Mutating a minibinder against a DUF4406 domain-containing protein

Target, from Gammaproteobacteria: MASFTIYGRHDKARGGNQNDRGGIGLKKIYIAGPMTGLPEFNKPQFFKAEFKLKCENYTVLNPAILPDGLEHHEYMEICLPMVRVSDAVYMLKGWERSRGANMEHDYAMDIGLEVIYEC

Starting binder, 90 residues: MKKSEILKTLINFVEYYMEMDKEESEDILLEVLQEMIEVFKNDEKFKKNAKVIIDIIKKKDREKLKEEVKKLQKIAKELYEKEIEEELKQ

The site is a largely helical stretch of the target. P44, F47, F51 and C55 offer nonpolar surface, bordered by charged E40, K43, K48, E50 and K54, and the binder meets it with its first two helices. All structures and binding outcomes here are computed, and none has been checked by experiment. Each variant is compared with the parent, the best design so far. Mutations are always in the binder, and target residues are marked as such.

The first variant is M1->P/I28->V. M1 touches target C55, and I28 in helix 2 lies against target P44, Q45 and K48. Does the pair raise binding?

Result: It does, in the prediction, and this becomes the parent. P1 still touches target C55, and V28 keeps target P44 and K48. The binder shifts, gaining a backbone hydrogen bond from S25 to target E40 while losing two from helix 1. The smaller valine may let helix 2 settle closer, though neither mutation is tested alone.

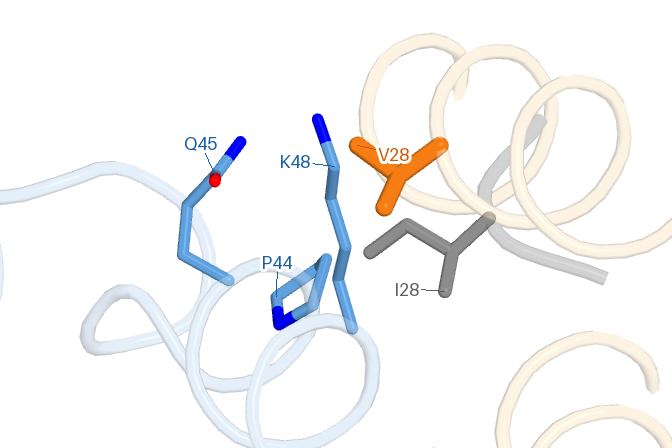
I28->V by target P44, Q45 and K48, with the old binder laid onto the new pose; close-ups show old side chains gray, new ones orange and target residues blue. In every panel, a dashed line is a polar contact in that particular model; the text counts only contacts that most of the models share.

Y16 in helix 1 rests on target K43, P44 and F47, and both it and the backbone of S25 hydrogen-bond to target E40. Could Y16->F/S25->Q boost affinity?

Result: No, predicted binding falls sharply, and no reliable complex emerges. Phenylalanine lacks the hydroxyl that can bond to a carboxylate, and glutamine may crowd the same spot.

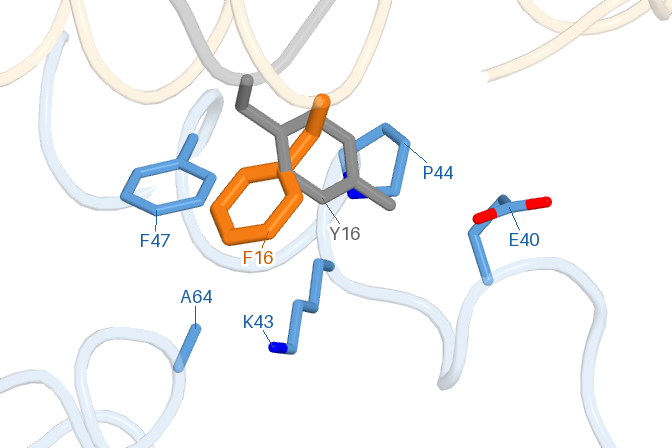
Y16->F with target E40, K43, P44, F47 and A64.

F13 in helix 1 covers target P44 and F47, while the S25 backbone bonds to target E40. Where does F13->W/S25->D stand relative to the parent?

Result: Far behind in predicted binding, with no dependable pose. Tryptophan may be too large here, and aspartate could repel target E40.

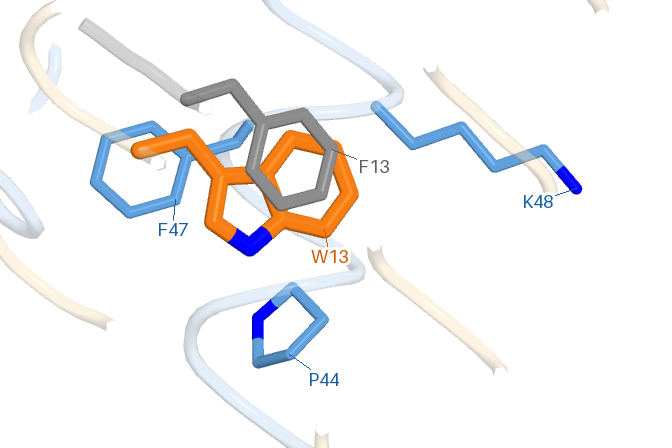
F13->W with target P44, F47 and K48.

K2 has no lasting target contact, whereas Y16 reaches target E40, K43, P44 and F47. What happens to binding with K2->G/Y16->A?

Result: Predicted binding decreases greatly, and the binder's placement becomes uncertain. Alanine supplies neither ring nor hydrogen bond, making it the likelier cause.

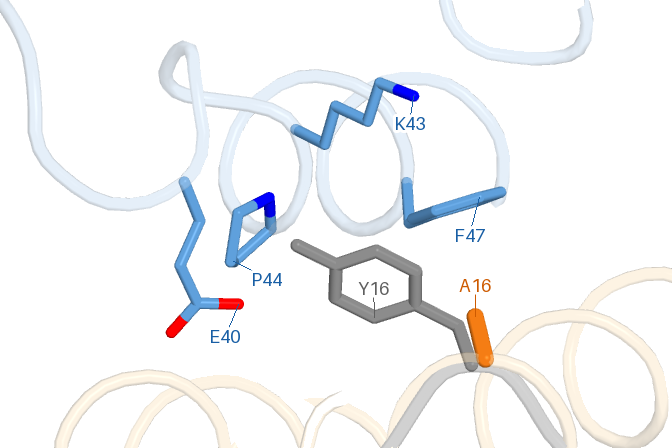
Y16->A, laid onto the parent's pose, with target E40, K43, P44 and F47.

Neither K8 in helix 1 nor Y80 in helix 4 steadily touches the target. If K8->P/Y80->W were made, would binding suffer?

Result: Yes, it is predicted to suffer badly. Both positions stay out of contact, but the binder shifts, losing the E5 salt bridge to target K54 and the Y16 bond to target E40 while gaining other contacts. Proline, lacking a backbone NH, plausibly distorts helix 1.

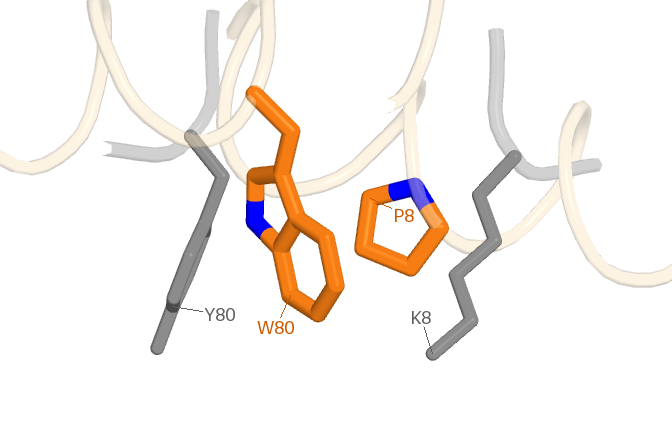
K8->P/Y80->W, with the old binder laid onto the new pose and no target residue near enough to draw.

Loop residue K22 touches target E40, and K74 in helix 4 has no regular contact. Would the binder bind better or worse after K22->Y/K74->R?

Result: Neither; predicted binding is similar, and the parent stays. Y22 reaches target P39 as well as E40. Helix 1 regains hydrogen bonds, but F13 leaves target P44 and S25 loses its bond, so gains and losses may cancel.

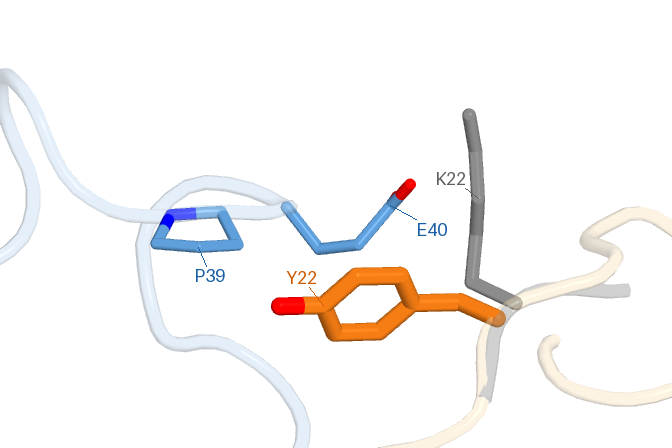
K22->Y with target P39 and E40.

V32 in helix 2 sits against target K48 and F51, and Y80 makes no steady contact. Does V32->P/Y80->A raise binding?

Result: It doesn't; predicted binding drops steeply, without a convincing pose. Proline probably disrupts helix 2 where it meets the target, and losing tyrosine may also loosen the binder's fold.

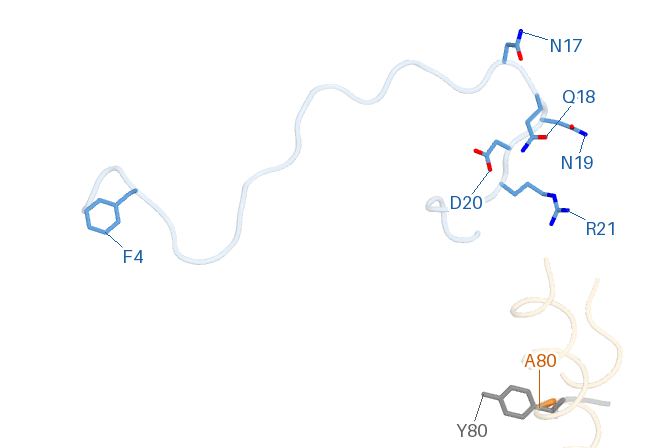
Y80->A with target F4, N17, Q18, N19, D20 and R21.

E81 and L88, both in helix 4, have no lasting hold on the target. Could E81->K/L88->F boost affinity?

Result: No, predicted binding stays level, and the parent is kept. Neither new side chain engages the target. A shift restores helix 1 hydrogen bonds to target E50 and K54, which evidently does not guarantee improvement.

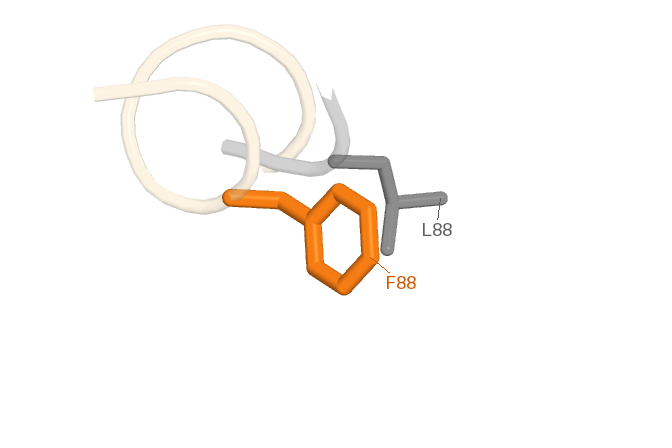
L88->F, with the old binder laid onto the new pose and no target residue within drawing range.

In the loop between the first two helices, D21 makes no steady contact and K22 touches target E40. Where does D21->E/K22->G stand against the parent?

Result: Ahead in predicted binding, so it becomes the parent. E21 stays clear of the target and G22 only grazes target E40. However, S25 gains another hydrogen bond to that glutamate, and E24 moves away from its like charge to rest on target P44. Glycine's flexibility may permit this, though E21 could contribute.

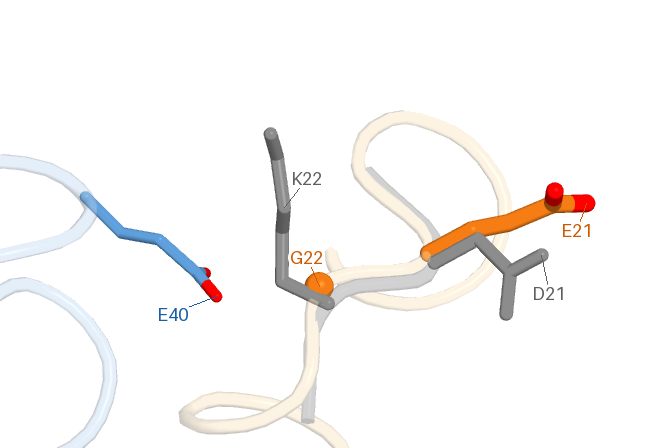
D21->E/K22->G with target E40.

F13 lies over target P44 and F47, and E35 in helix 2 touches target F51. What happens to binding with F13->R/E35->K?

Result: Predicted binding decreases heavily, leaving no trustworthy pose. Arginine puts charge on a nonpolar patch, and both new residues may be repelled by the site's lysines.

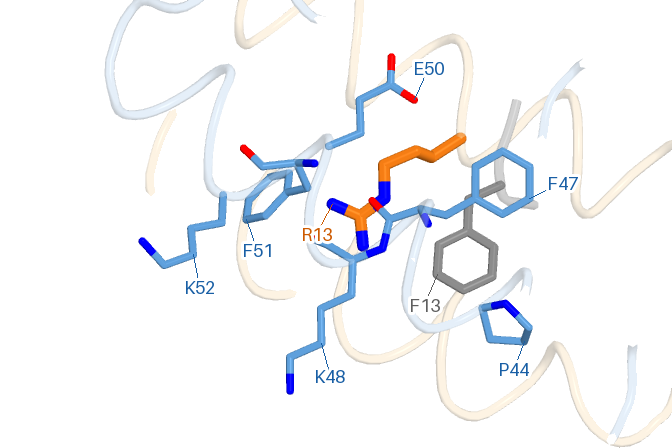
F13->R, laid onto the parent's pose, with target P44, F47, K48, E50, F51 and K52.

In helix 2, E23 just brushes target E40 and M36 leans on target F51. Would binding suffer with E23->L/M36->Q?

Result: Yes, severely in the prediction, and no clear binding arrangement is found. A polar amide probably suits the phenyl ring less well than methionine does, although L23 may share the blame.

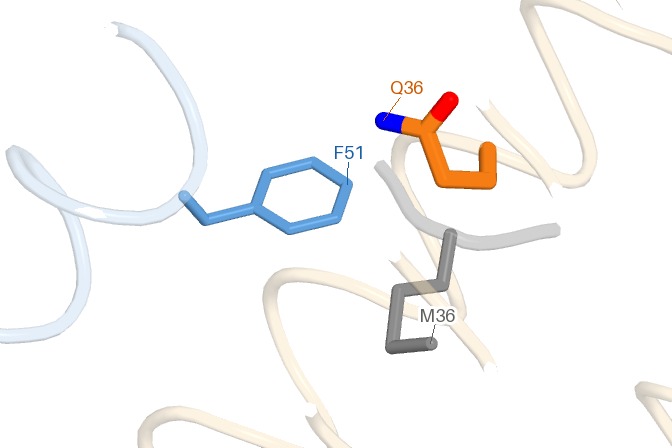
M36->Q with target F51.

P1 touches target C55, and V32 meets target K48 and F51. Is binding better or worse after P1->W/V32->H?

Result: Much worse, by prediction, with the pose left unresolved. Histidine may be too bulky and polar for valine's place, and tryptophan could crowd the end of the site.

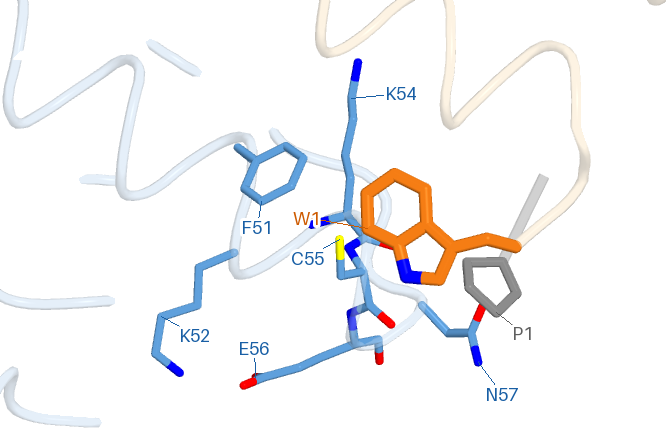
P1->W, laid onto the parent's pose, with target F51, K52, K54, C55, E56 and N57.

I6 in helix 1 contacts target F51, K54 and C55, while E24 rests on target P44. Does I6->F/E24->N raise binding?

Result: It doesn't; it lowers predicted binding greatly. F6 keeps the same partners, but N24 hardly reaches target P44. Y16 and S25 each lose a hydrogen bond to target E40, and P1 leaves target C55. These losses may outweigh the bonds regained at target E50 and K54.

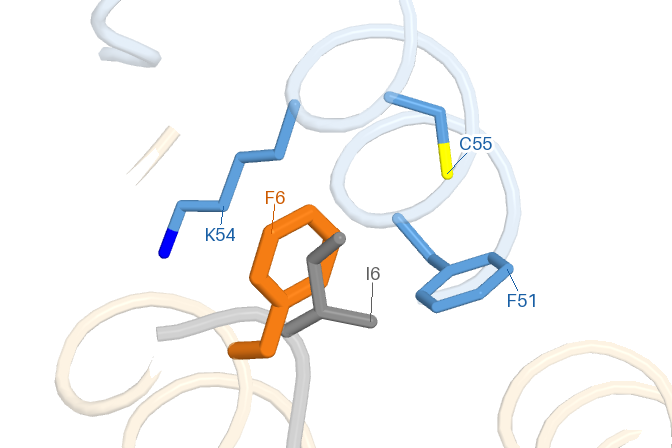
I6->F with target F51, K54 and C55.

E5 in helix 1 only skims target K54 in this parent, and Y16 bonds to target E40 while covering target K43, P44 and F47. Could E5->Y/Y16->Q boost affinity?

Result: No, it is expected to weaken binding considerably. Y5 also only skims target K54, Q16 keeps just target F47, and helix 1 shifts. A flexible amide seems a poor substitute for a ring, and tyrosine at position 5 cannot form a salt bridge.

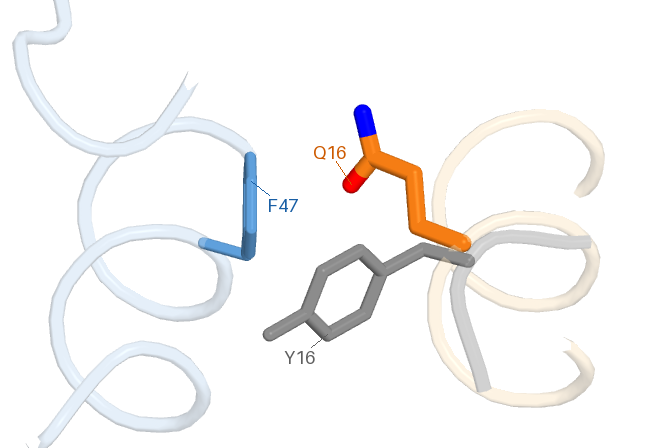
Y16->Q with target F47, the old binder laid onto the new pose.

With P1 on target C55 and V32 against target K48 and F51, where does P1->S/V32->Y stand relative to the parent?

Result: Far behind in predicted binding. S1 makes new hydrogen bonds to target K54, N57 and Y58, but Y32 retains only target F51, and I6 loses target K54. The large ring may fit poorly, and the added polar contacts do not rescue the variant.

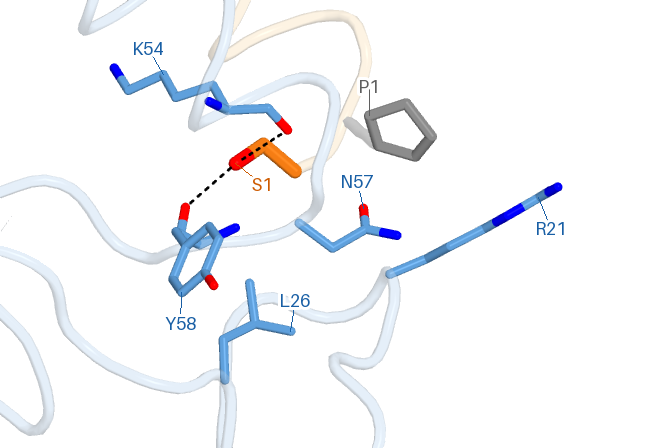
P1->S with target R21, L26, K54, N57 and Y58, the old binder laid onto the new pose.

P1 meets target C55, and E23 lies at the fringe of target E40. What happens to binding with P1->D/E23->D?

Result: Predicted binding decreases. D1 trades target C55 for a backbone hydrogen bond to target N57, while D23 remains marginal. Losing the nonpolar contact is the more apparent explanation.

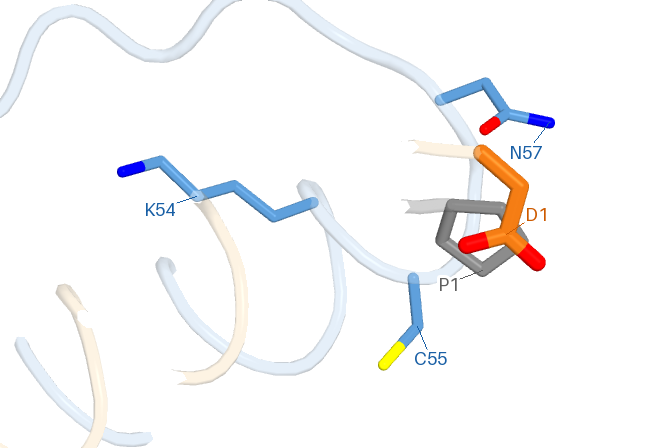
P1->D with target K54, C55 and N57.

P1 rests on target C55, and V28 on target P44 and K48. If P1->Y/V28->W were made, would binding suffer?

Result: Yes, predicted binding suffers greatly, and the binder adopts a different pose. Y1 touches target K54 instead, and W28 keeps only target P44. Tryptophan probably needs more room than this spot offers.

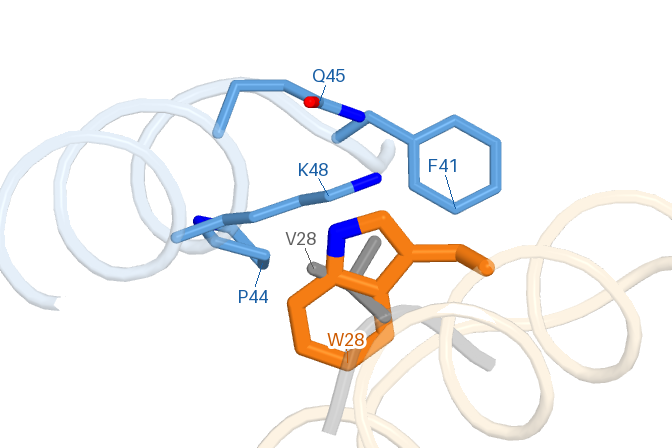
V28->W with target F41, P44, Q45 and K48.

Y16 bonds to target E40 and lies along target K43, P44 and F47, while loop residue M20 scarcely reaches target E40. Would the binder bind better or worse after Y16->H/M20->Q?

Result: Better, according to the prediction, making this the parent. H16 preserves those contacts, Q20 settles against target E40, and helix 1 regains hydrogen bonds to target E50 and K54, though I6 leaves target C55. Histidine offers both a ring and a hydrogen bond donor, a combination that phenylalanine, alanine and glutamine lack. Q20 may deserve part of the credit.

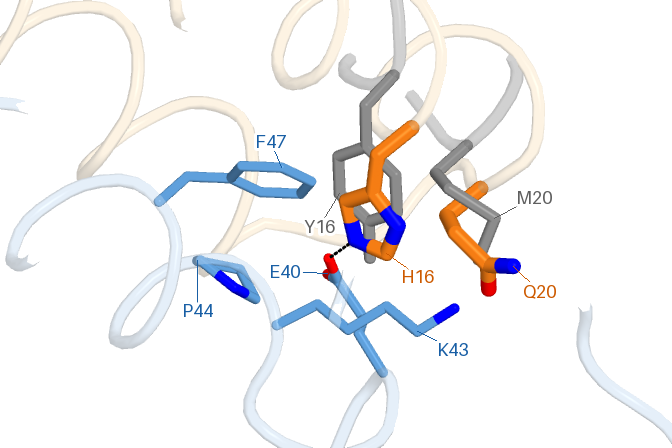
Y16->H/M20->Q with target E40, K43, P44 and F47.

E5 now forms a salt bridge and a backbone hydrogen bond with target K54, and V39 in helix 2 touches target C55. Does E5->M/V39->Q raise binding?

Result: It doesn't; predicted binding is far lower, with no credible pose. Methionine removes the charge pairing and glutamine makes a nonpolar contact polar, so either could be responsible.

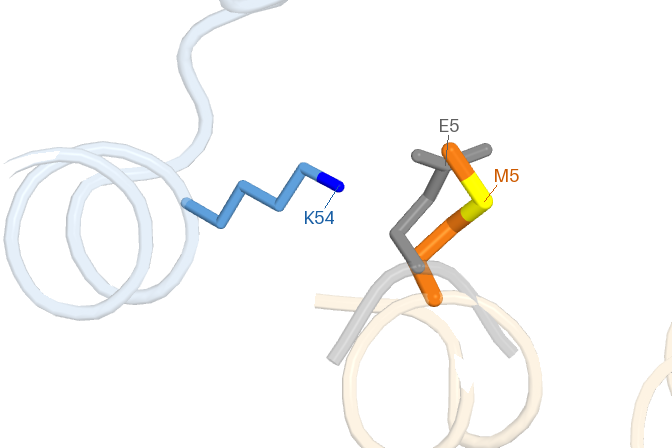
E5->M, laid onto the parent's pose, with target K54.

The best design carries M1->P/Y16->H/M20->Q/D21->E/K22->G/I28->V. It has a confidently modelled interface and is predicted to bind far better than the starting binder.

Final binder: PKKSEILKTLINFVEHYMEQEGEESEDVLLEVLQEMIEVFKNDEKFKKNAKVIIDIIKKKDREKLKEEVKKLQKIAKELYEKEIEEELKQ

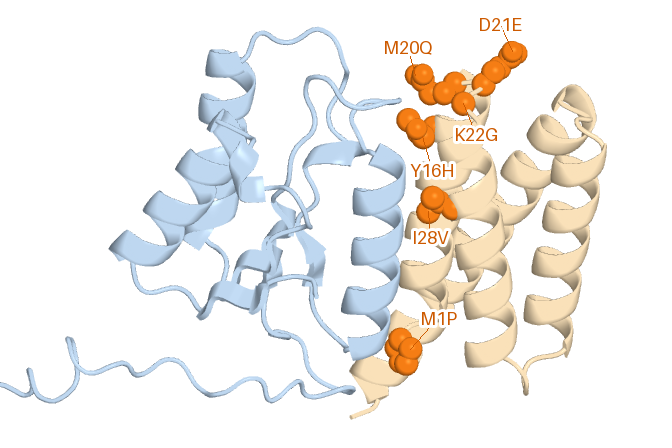
The whole final complex, with the target pale blue, the binder pale orange and side chains that differ from the start as orange spheres.

For this target, the predictions favor a nonpolar center of closely matched size, although the paired mutations leave each preference an inference. Binder F13 covers target P44 and F47, I6 and M36 meet target F51, and compact valines at 28 and 32 fit beside target K48. Binder P1 and V39 supply small nonpolar contacts to target C55.

Around that center, the predictions favor complementary polar groups. Target E40 takes hydrogen bonds from binder S25 and from a donor-bearing ring at position 16, with Q20 alongside and glycine at 22 in the adjoining loop. Binder E5 and E31 pair with target K54 and K48, and T9 bonds to target E50 and K54.

They disfavor larger aromatics at binder positions 1, 6, 13, 28 and 32, charged or polar replacements on the nonpolar patch, loss of either the ring or the donor at 16, and proline within the two contacting helices. Extra hydrogen bonds alone are no assurance of better predicted binding.